# Side-chain swaps in a nanobody designed against Cas2

The target is the CRISPR-associated endoribonuclease Cas2, a protein that helps microbes acquire new CRISPR spacers. The site is a face of β-strands with adjoining loops, offering both hydrophobic and charged side chains. All structures and outcomes described here are computed, and none is an experimental measurement.

Target sequence: MYIVLVYDVNVKRVDKVRKYLKKHLNWVQNSVLEGKVTKAELRRIKTKIKDIINPEEDSILIYKVRTPQYIERTEIGQTKGNKNKII

Starting nanobody (VHH): QVQLQESGGGLVQPGGSLRLSCAASGDFSGILVVGWYRQAPGHQRELVAVKITEDLTLYTESVKGRFTISRDNARKMVYLQMNSLKPEDTAVYYCNAYKSRGWLRPGEPYDYWGQGTQVTVSS

A model of the two together, with the target as the first chain:
Amino acid sequence: MYIVLVYDVNVKRVDKVRKYLKKHLNWVQNSVLEGKVTKAELRRIKTKIKDIINPEEDSILIYKVRTPQYIERTEIGQTKGNKNKII
Amino acid sequence: QVQLQESGGGLVQPGGSLRLSCAASGDFSGILVVGWYRQAPGHQRELVAVKITEDLTLYTESVKGRFTISRDNARKMVYLQMNSLKPEDTAVYYCNAYKSRGWLRPGEPYDYWGQGTQVTVSS
């Protein structure tokens, strides 16, 4: 699958997130990367990002391009309760 | 908080054009990503267009080249220009806005939706 990933990450953690993501995805512009990934690779990316980010302050948006007529948005970092959602 | 209200829908013949407007009220300055989605009867809501940055916009393939999303921050407006309309474009169109986490107040949602506007393309 092809993805476009947008990170909304606090400056304290942004370099670590960007450095990790650049190992797997192509940099497009500030806060935006893209590339072809498998389901397993996407799962690994999500798991690693969850270890780096603060779910109350940071978000990652992932746009999945599955077919020419379909783009799906997913999010990383939302938690239950009154915490701000992280993607 | 942000409230979104769509307008500009209606009945149009195939090949015609419509311009959808999405007026935002409240604090628009923290909005990171804006988009348009649509839902036809019996179908799931699907993404039509998303504007991620000034230079990065994604379109679903069926509308690419025909539809243009734009954003006017000063007027707190999001637009969808729809040209060369087809019967397959018939749906309720929804405006969407994602507010950056750094701008959220306690208990504020990050994801905002309008009520939708009907677009009907008749043959």

Residues are numbered sequentially along each chain, not by an antibody scheme. Each round makes its swaps in the running best, initially the starting nanobody, and is compared with it.

## Round 1: Y98L and S100N

Y98L and S100N, placed together in CDR3, are predicted to be strongly unfavorable to binding. Binder Tyr98 originally hydrogen-bonds to target Ser59 and rests on target Leu61, while binder Ser100 hydrogen-bonds to target Asp8. Leucine lacks tyrosine's hydroxyl and reach, which may matter, but the variant cannot be placed reliably on the target and neither swap can be blamed individually. Both are discarded.

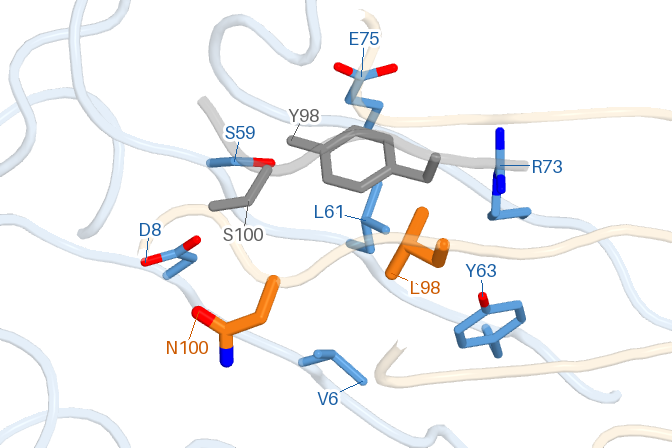
Y98L and S100N near target Asp8, Ser59 and Leu61, with old side chains in gray, new ones in orange and target residues in blue. Each close-up shows one of several predicted models, with close polar atoms joined by dashes; a bond that most other predictions lack is treated as absent in the text.

## Round 2: S100R

The sequence containing S100R, in CDR3, is predicted to bind more tightly. The serine's hydrogen bond to target Asp8 gives way to a salt bridge and close packing, so pairing a long cation with this carboxylate probably drives the gain. The loop also readjusts: the backbone of binder Arg101 switches from target Asp8 to Ser59, and binder Gly102 forms a main-chain hydrogen bond with target Glu57. S100R enters the running best.

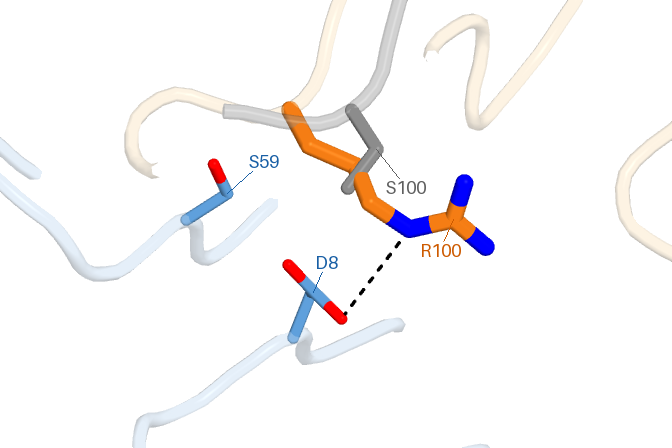
S100R beside target Asp8 and Ser59.

## Round 3: G102R

Predicted affinity after G102R, in CDR3, stands about level with that of the running best. The arginine retains glycine's main-chain bond to target Glu57, lies against that residue and adds a salt bridge to target Asp8. Binder Arg100 already pairs with Asp8, so another cation may have little to add. Gly102 stays.

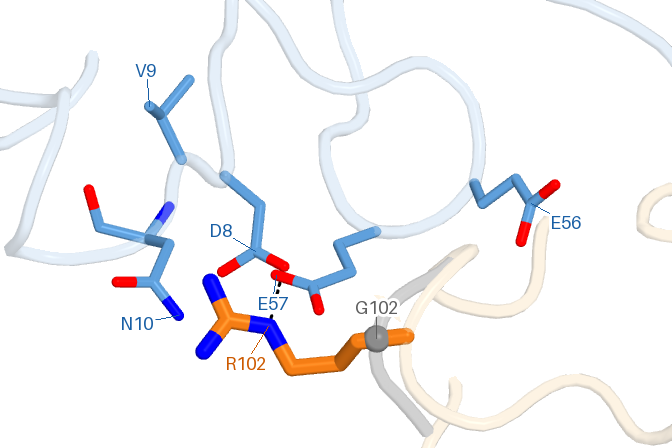
G102R near target Asp8 and Glu57.

## Round 4: V50G and I52N

Under V50G and I52N, both in CDR2, the predicted affinity moves sharply downward. Binder Val50 and Ile52 cover target Tyr63, and Ile52 also reaches target Val6. Glycine removes a side chain and asparagine brings a polar amide to this hydrophobic patch. Lost nonpolar packing is a plausible cause, although no dependable bound arrangement emerges to inspect. Neither swap is kept.

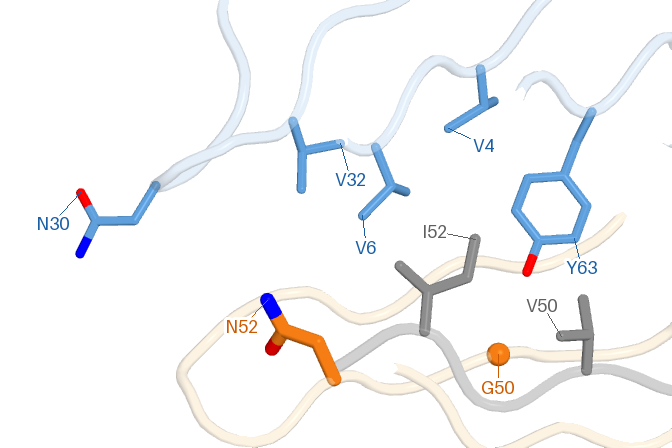
V50G and I52N near target Val4, Val6 and Tyr63.

## Round 5: Y98K and R101G

The CDR3 swaps Y98K and R101G appear unfavorable to predicted binding. In the running best, binder Tyr98 touches target Ser59, Leu61 and Glu75, hydrogen-bonding to Ser59 and Glu75; lysine retains only Leu61. Binder Gly101 keeps a backbone bond to target Ser59 but gives up arginine's salt bridge to Glu75 and its contacts with the target's loops. The nanobody repositions, and new contacts with target Tyr70 apparently fail to compensate. The pair is dropped.

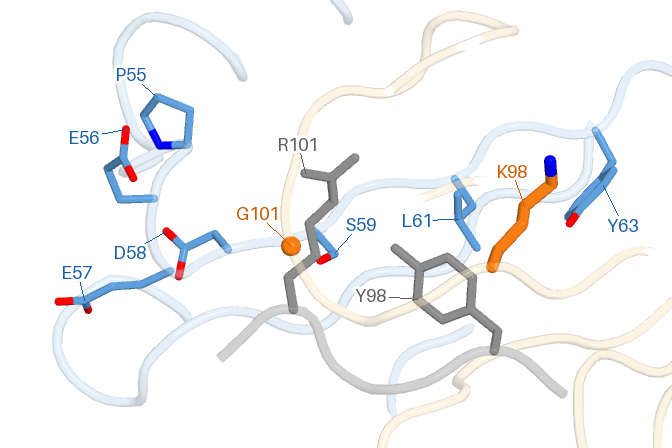
Y98K and R101G near target Glu57, Asp58, Ser59 and Leu61.

## Round 6: R101K

The sequence containing R101K, in CDR3, is expected to bind more tightly. Lysine preserves arginine's salt bridge to target Glu75, its packing against Glu57 and Asp58, and its hydrogen bonds to Ser59 and the Pro55 backbone. It releases target Gly77 and Gln78. The smaller cation may fit this acidic region more easily, but the contacts alone do not explain the gain. R101K joins S100R in the running best.

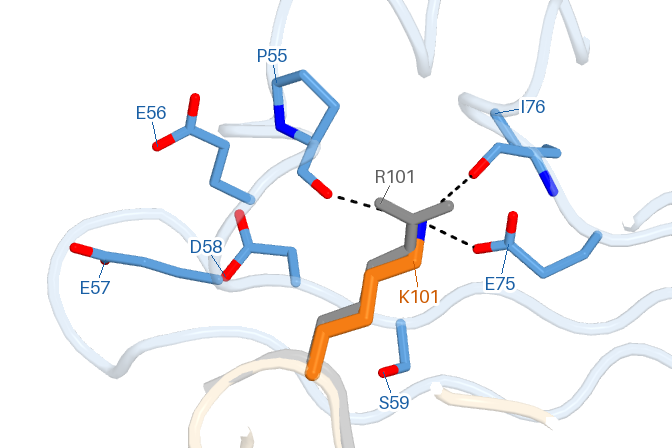
R101K among target Pro55, Glu57, Asp58, Ser59 and Glu75.

## Round 7: Y98R and K101L

Predicted affinity after Y98R and K101L, both in CDR3, stands far below that of the running best. Binder Arg98 still meets target Ser59 and Leu61 and forms a salt bridge with Glu75, but approaches the like charge of target Arg73. Binder Leu101 loses lysine's bridge to Glu75 and lies against the acidic target residues Asp8 and Asp58. The binding orientation changes too. Either electrostatic mismatch could contribute, and both swaps are discarded.

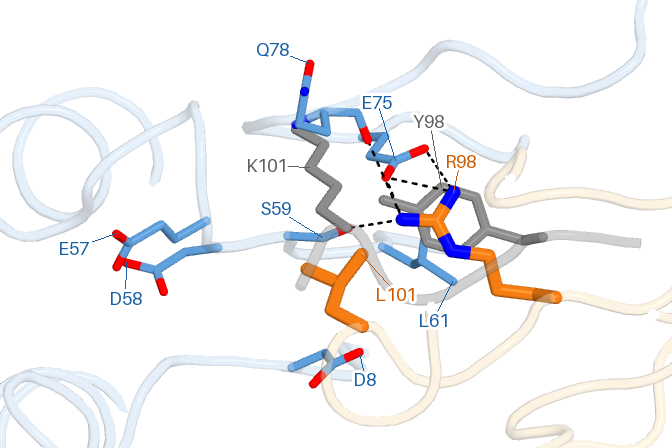
Y98R and K101L near target Asp8, Asp58, Ser59, Leu61 and Glu75.

## Round 8: Y110R

Under Y110R, in CDR3, the computed affinity moves steeply downward. Binder Tyr110 rests on target Glu75, whereas arginine forms salt bridges with Glu75 and Asp8 and a hydrogen bond with Ser59. However, the nanobody moves: binder Val33 leaves target Leu61, and binder Tyr98 and Lys101 lose contacts with target Ser59. The new ion pairs seem to come at the expense of the surrounding fit. Tyr110 stays.

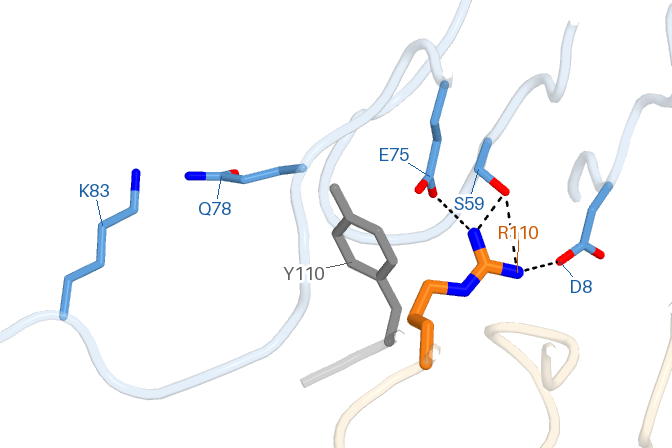
Y110R near target Asp8, Ser59 and Glu75.

## Round 9: Y98S and K101N

Placed in CDR3 of the running best, Y98S and K101N are predicted to be strongly unfavorable to binding. Binder Ser98 holds none of tyrosine's contacts with target Ser59, Leu61 and Glu75, presumably because it is too short. Binder Asn101 hydrogen-bonds to the target's loop backbone but cannot replace lysine's salt bridge. The complex rearranges, separating binder framework Leu47 from target Tyr63. Neither swap is kept.

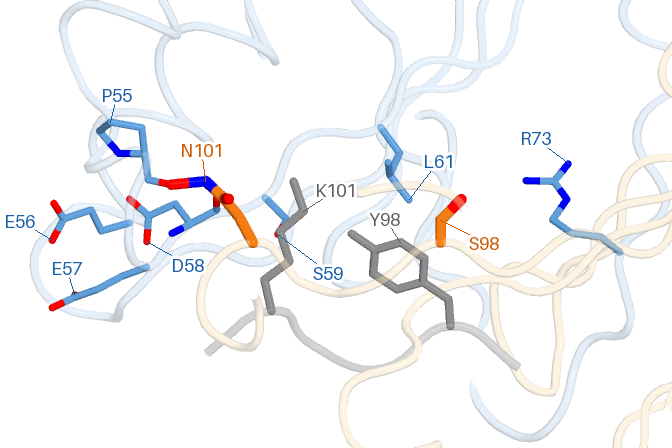
Y98S and K101N near target Pro55, Asp58, Ser59 and Leu61.

## Round 10: R100N

The sequence containing R100N, in CDR3, is predicted to bind far more loosely. Arginine's salt bridge and packing with target Asp8 dwindle to a glancing contact. As a lone swap, this supports the inference from round 2 that length and positive charge matter at binder position 100. Arg100 stays.

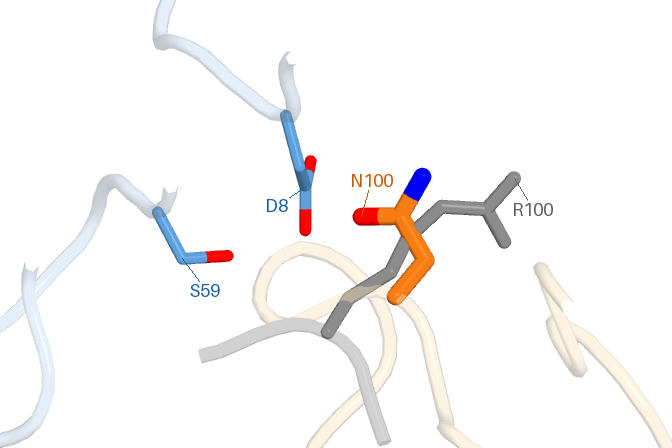
R100N beside target Asp8 and Ser59.

## Round 11: K101R and Y110N

Modelled affinity after K101R and Y110N, both in CDR3, stands below that of the running best. Binder Arg101 keeps the bridge to target Glu75 and again reaches Gly77 and Gln78, but nears the positive target Lys80. Binder Asn110 contacts that lysine instead of resting on Glu75 as tyrosine does. The result agrees with round 6, though the two swaps' effects cannot be separated. Both are dropped.

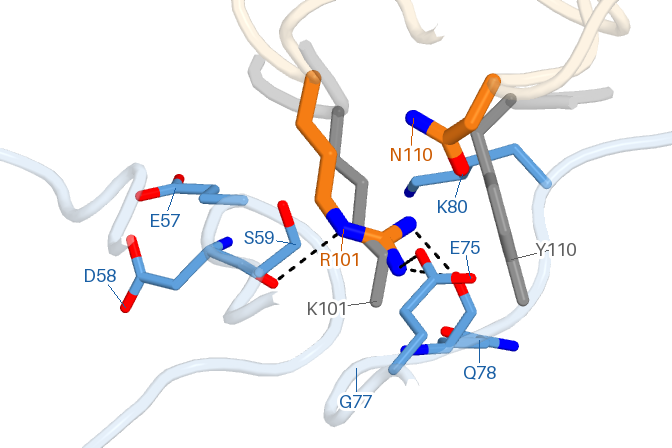
K101R and Y110N near target Glu57, Asp58, Glu75, Gln78 and Lys80.

## Round 12: Y59V and R100N

Under Y59V in CDR2 and R100N in CDR3, the predicted affinity moves downward. Binder position 59 only grazes target Ile71 with either side chain. Binder Asn100 now lies against target Asp8 and hydrogen-bonds to it, but still supplies no salt bridge. That closer contact may be why the drop is milder than in round 10, although how Y59V would promote it is unclear. Neither swap is kept.

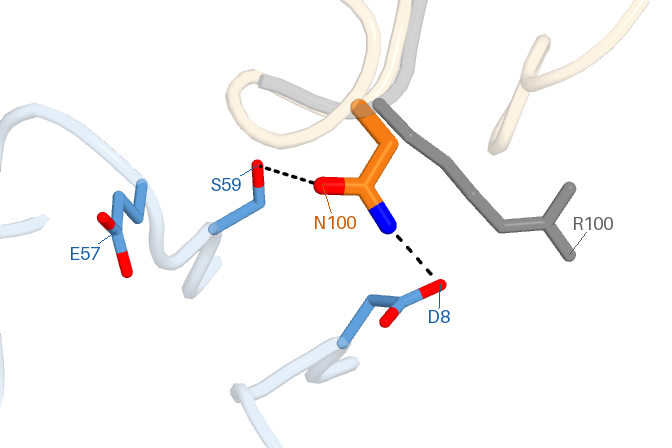
R100N near target Asp8, Glu57 and Ser59.

## Round 13: T53L and Y98H

T53L in CDR2 and Y98H in CDR3 together appear unfavorable to predicted binding. Binder Thr53 hydrogen-bonds to target Gln29, which leucine, having no hydroxyl, merely brushes. Binder His98 retains the contact with target Leu61 but loses tyrosine's hydrogen bonds to Ser59 and Glu75. Each swap removes polar interactions, so either could account for the decline. Both are discarded.

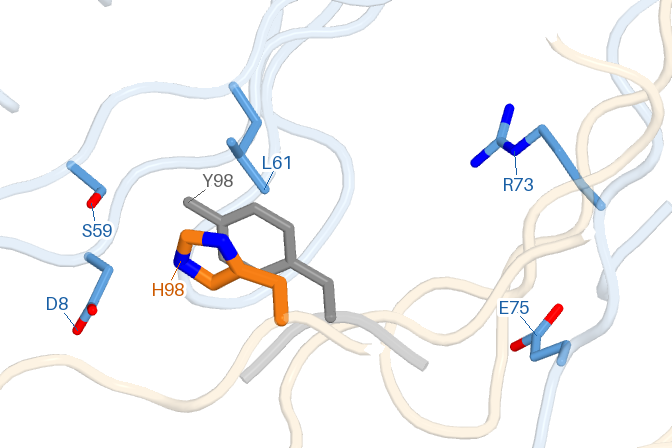
Y98H near target Ser59, Leu61 and Glu75.

## Round 14: I52W

The sequence containing I52W, in CDR2, is expected to bind more loosely. Isoleucine spans target Val6 and Tyr63, whereas tryptophan keeps only Val6, and the adjacent binder Thr53 no longer nestles against target Gln29. The bulky indole probably fits this patch poorly, suggesting that shape matters as well as hydrophobicity. Ile52 stays.

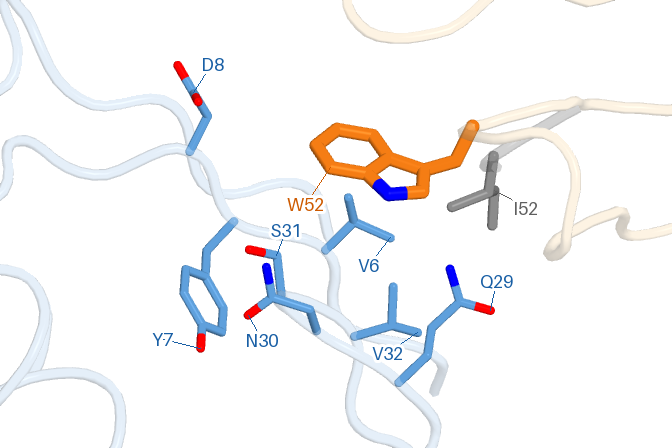
I52W near target Val6, Gln29 and Val32.

## Round 15: R100H

Predicted affinity after R100H, in CDR3, stands below that of the running best. Histidine touches and hydrogen-bonds to target Asp8 but, being mostly neutral, does not reproduce arginine's salt bridge. Binder Lys101 rearranges its hydrogen bonds, and binder Gly102 releases target Glu57. A hydrogen bond again seems an incomplete substitute for the ion pair, and Arg100 remains.

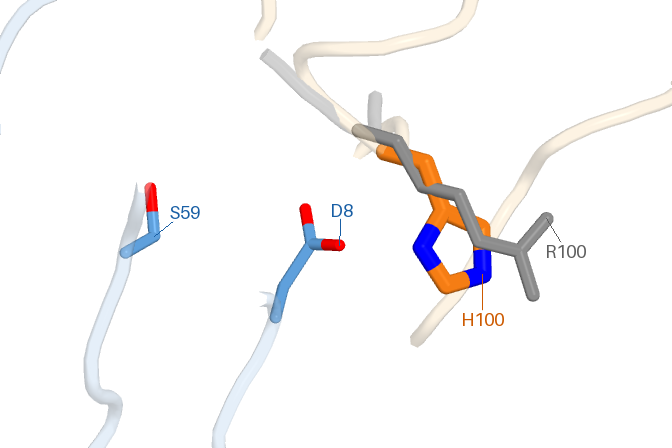
R100H beside target Asp8 and Ser59.

## Round 16: N96A

Under N96A, at the base of CDR3, the computed affinity moves sharply downward. Binder Asn96 hydrogen-bonds to target Arg73, while alanine makes no lasting contact with the target. The nanobody settles differently, with binder Leu47 leaving target Tyr63 and binder Tyr98 losing its bond to target Ser59. The amide may therefore help to orient the wider interface. Asn96 stays.

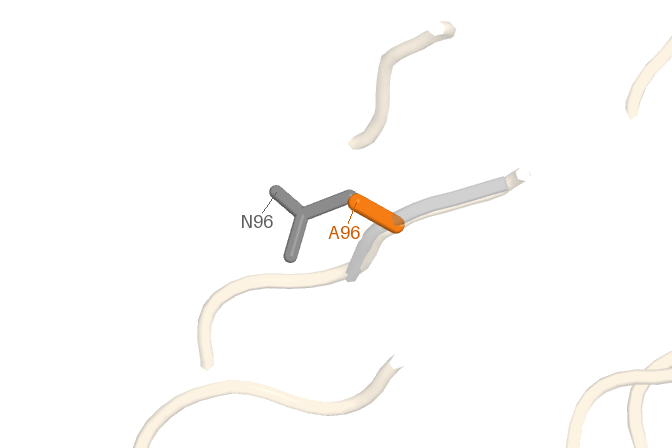
N96A, with the old binder superimposed on the new pose and no target residue close enough to be drawn.

## Round 17: R100W

Placed in CDR3 of the running best, R100W is predicted to be strongly unfavorable to binding. Tryptophan lies against target Asp8 but offers no charge to pair with it. Binder Tyr98 and the Lys101 backbone exchange contacts with target Ser59 for contacts with Asp8, and binder Val33 leaves target Leu61. Bulk apparently cannot stand in for arginine's charge, and the swap is dropped.

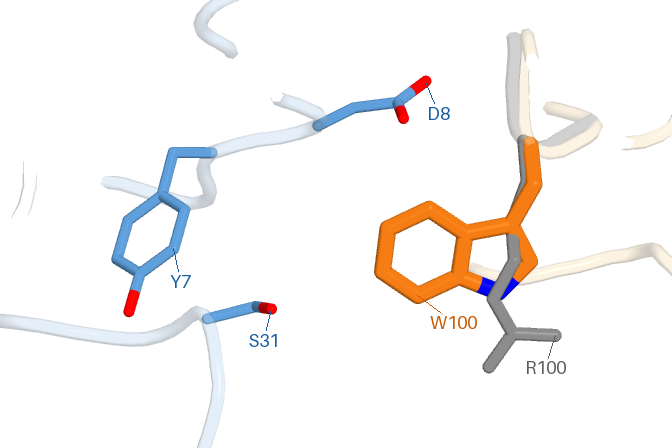
R100W near target Tyr7, Asp8 and Ser31, with the old binder superimposed on the new pose.

## Round 18: L32F and L56Y

The sequence containing L32F in CDR1 and L56Y in CDR2 is predicted to bind more tightly. Both leucines only skim the target. Binder Phe32 now lies against target Val6, Tyr7, Asp8 and Ser59, while binder Tyr56 covers target Val4, Val28 and Val32 and hydrogen-bonds to Glu34. The rings probably fill space that the leucines leave open, although their individual contributions are unknown. Binder Tyr98 loses its hydrogen bond to target Ser59, which thus seems dispensable here. Both swaps enter the running best.

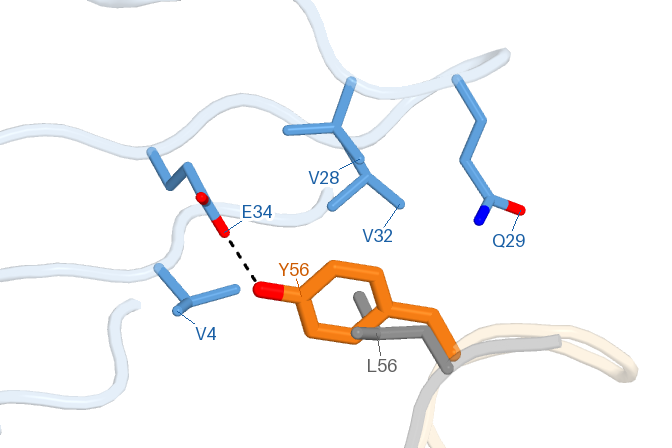
L56Y among target Val4, Val28, Val32 and Glu34.

## Round 19: T57E and L104R

Predicted affinity after T57E in CDR2 and L104R in CDR3 stands below that of the running best. Neither original binder residue has a persistent target contact. Of the replacements, Glu57 has none either, and Arg104 only grazes target Thr79. Binder Tyr110 loses a hydrogen bond that it makes to target Glu75 in the running best, but the contacts otherwise leave the decline unexplained. Neither swap is kept.

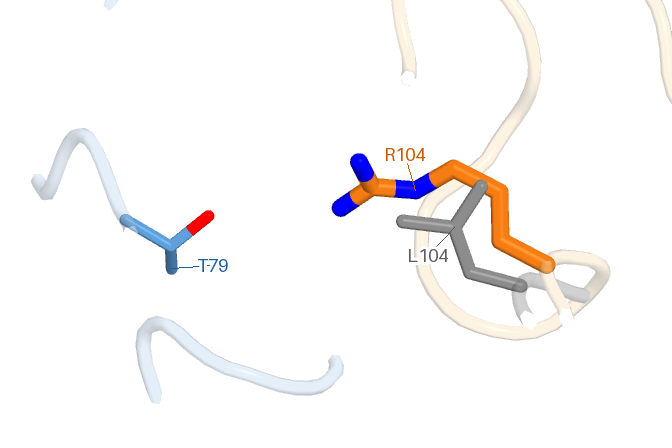
L104R near target Thr79.

## The final design

The overall best design comes from round 18 and carries L32F, L56Y, S100R and R101K. It is predicted to bind far better than the starting nanobody, with moderate confidence in the modelled interface.

Final sequence: QVQLQESGGGLVQPGGSLRLSCAASGDFSGIFVVGWYRQAPGHQRELVAVKITEDYTLYTESVKGRFTISRDNARKMVYLQMNSLKPEDTAVYYCNAYKRKGWLRPGEPYDYWGQGTQVTVSS

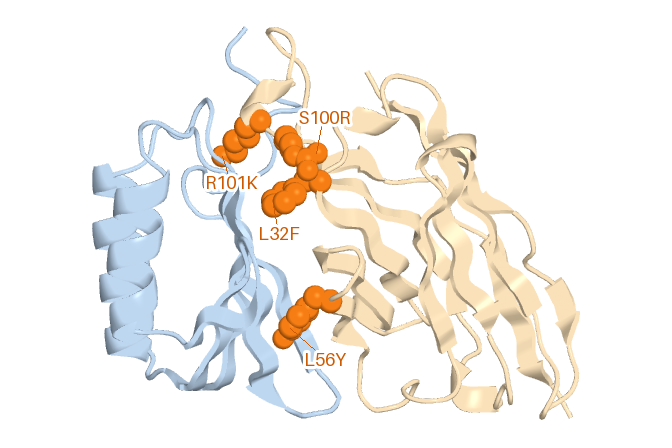
The whole final complex, with the target in pale blue, the binder in pale orange and side chains that differ from the start as orange spheres.

## What this target wants from a binder

On the hydrophobic part of the strands, the predictions favor closely fitted nonpolar side chains. Binder Leu47, Val50, Ile52 and Leu58 surround target Tyr63, and Ile52 also meets Val6. Aromatic rings at the loosely fitting binder positions 32 and 56 are favored as a pair, with the Tyr56 hydroxyl reaching target Glu34.

At the acidic part of the site, the predictions favor specifically placed cations: binder Arg100 for target Asp8, and lysine over arginine at binder position 101 for target Glu75. They also favor retaining binder Asn96 opposite target Arg73 and Tyr110 against Glu75. Binder Tyr98, spanning target Ser59, Leu61 and Glu75, and Thr53, bonded to target Gln29, appear worth keeping, although each is changed only alongside another swap.

The predictions disfavor neutral residues at binder position 100, tryptophan at 52, and stripping the hydrophobic side chains from 50 and 52 together. Extra salt bridges are no guarantee of improvement, since arginine brings no predicted gain at binder position 102 and a large predicted loss at 110. The favored designs add charge pairing or packing while preserving the surrounding fit.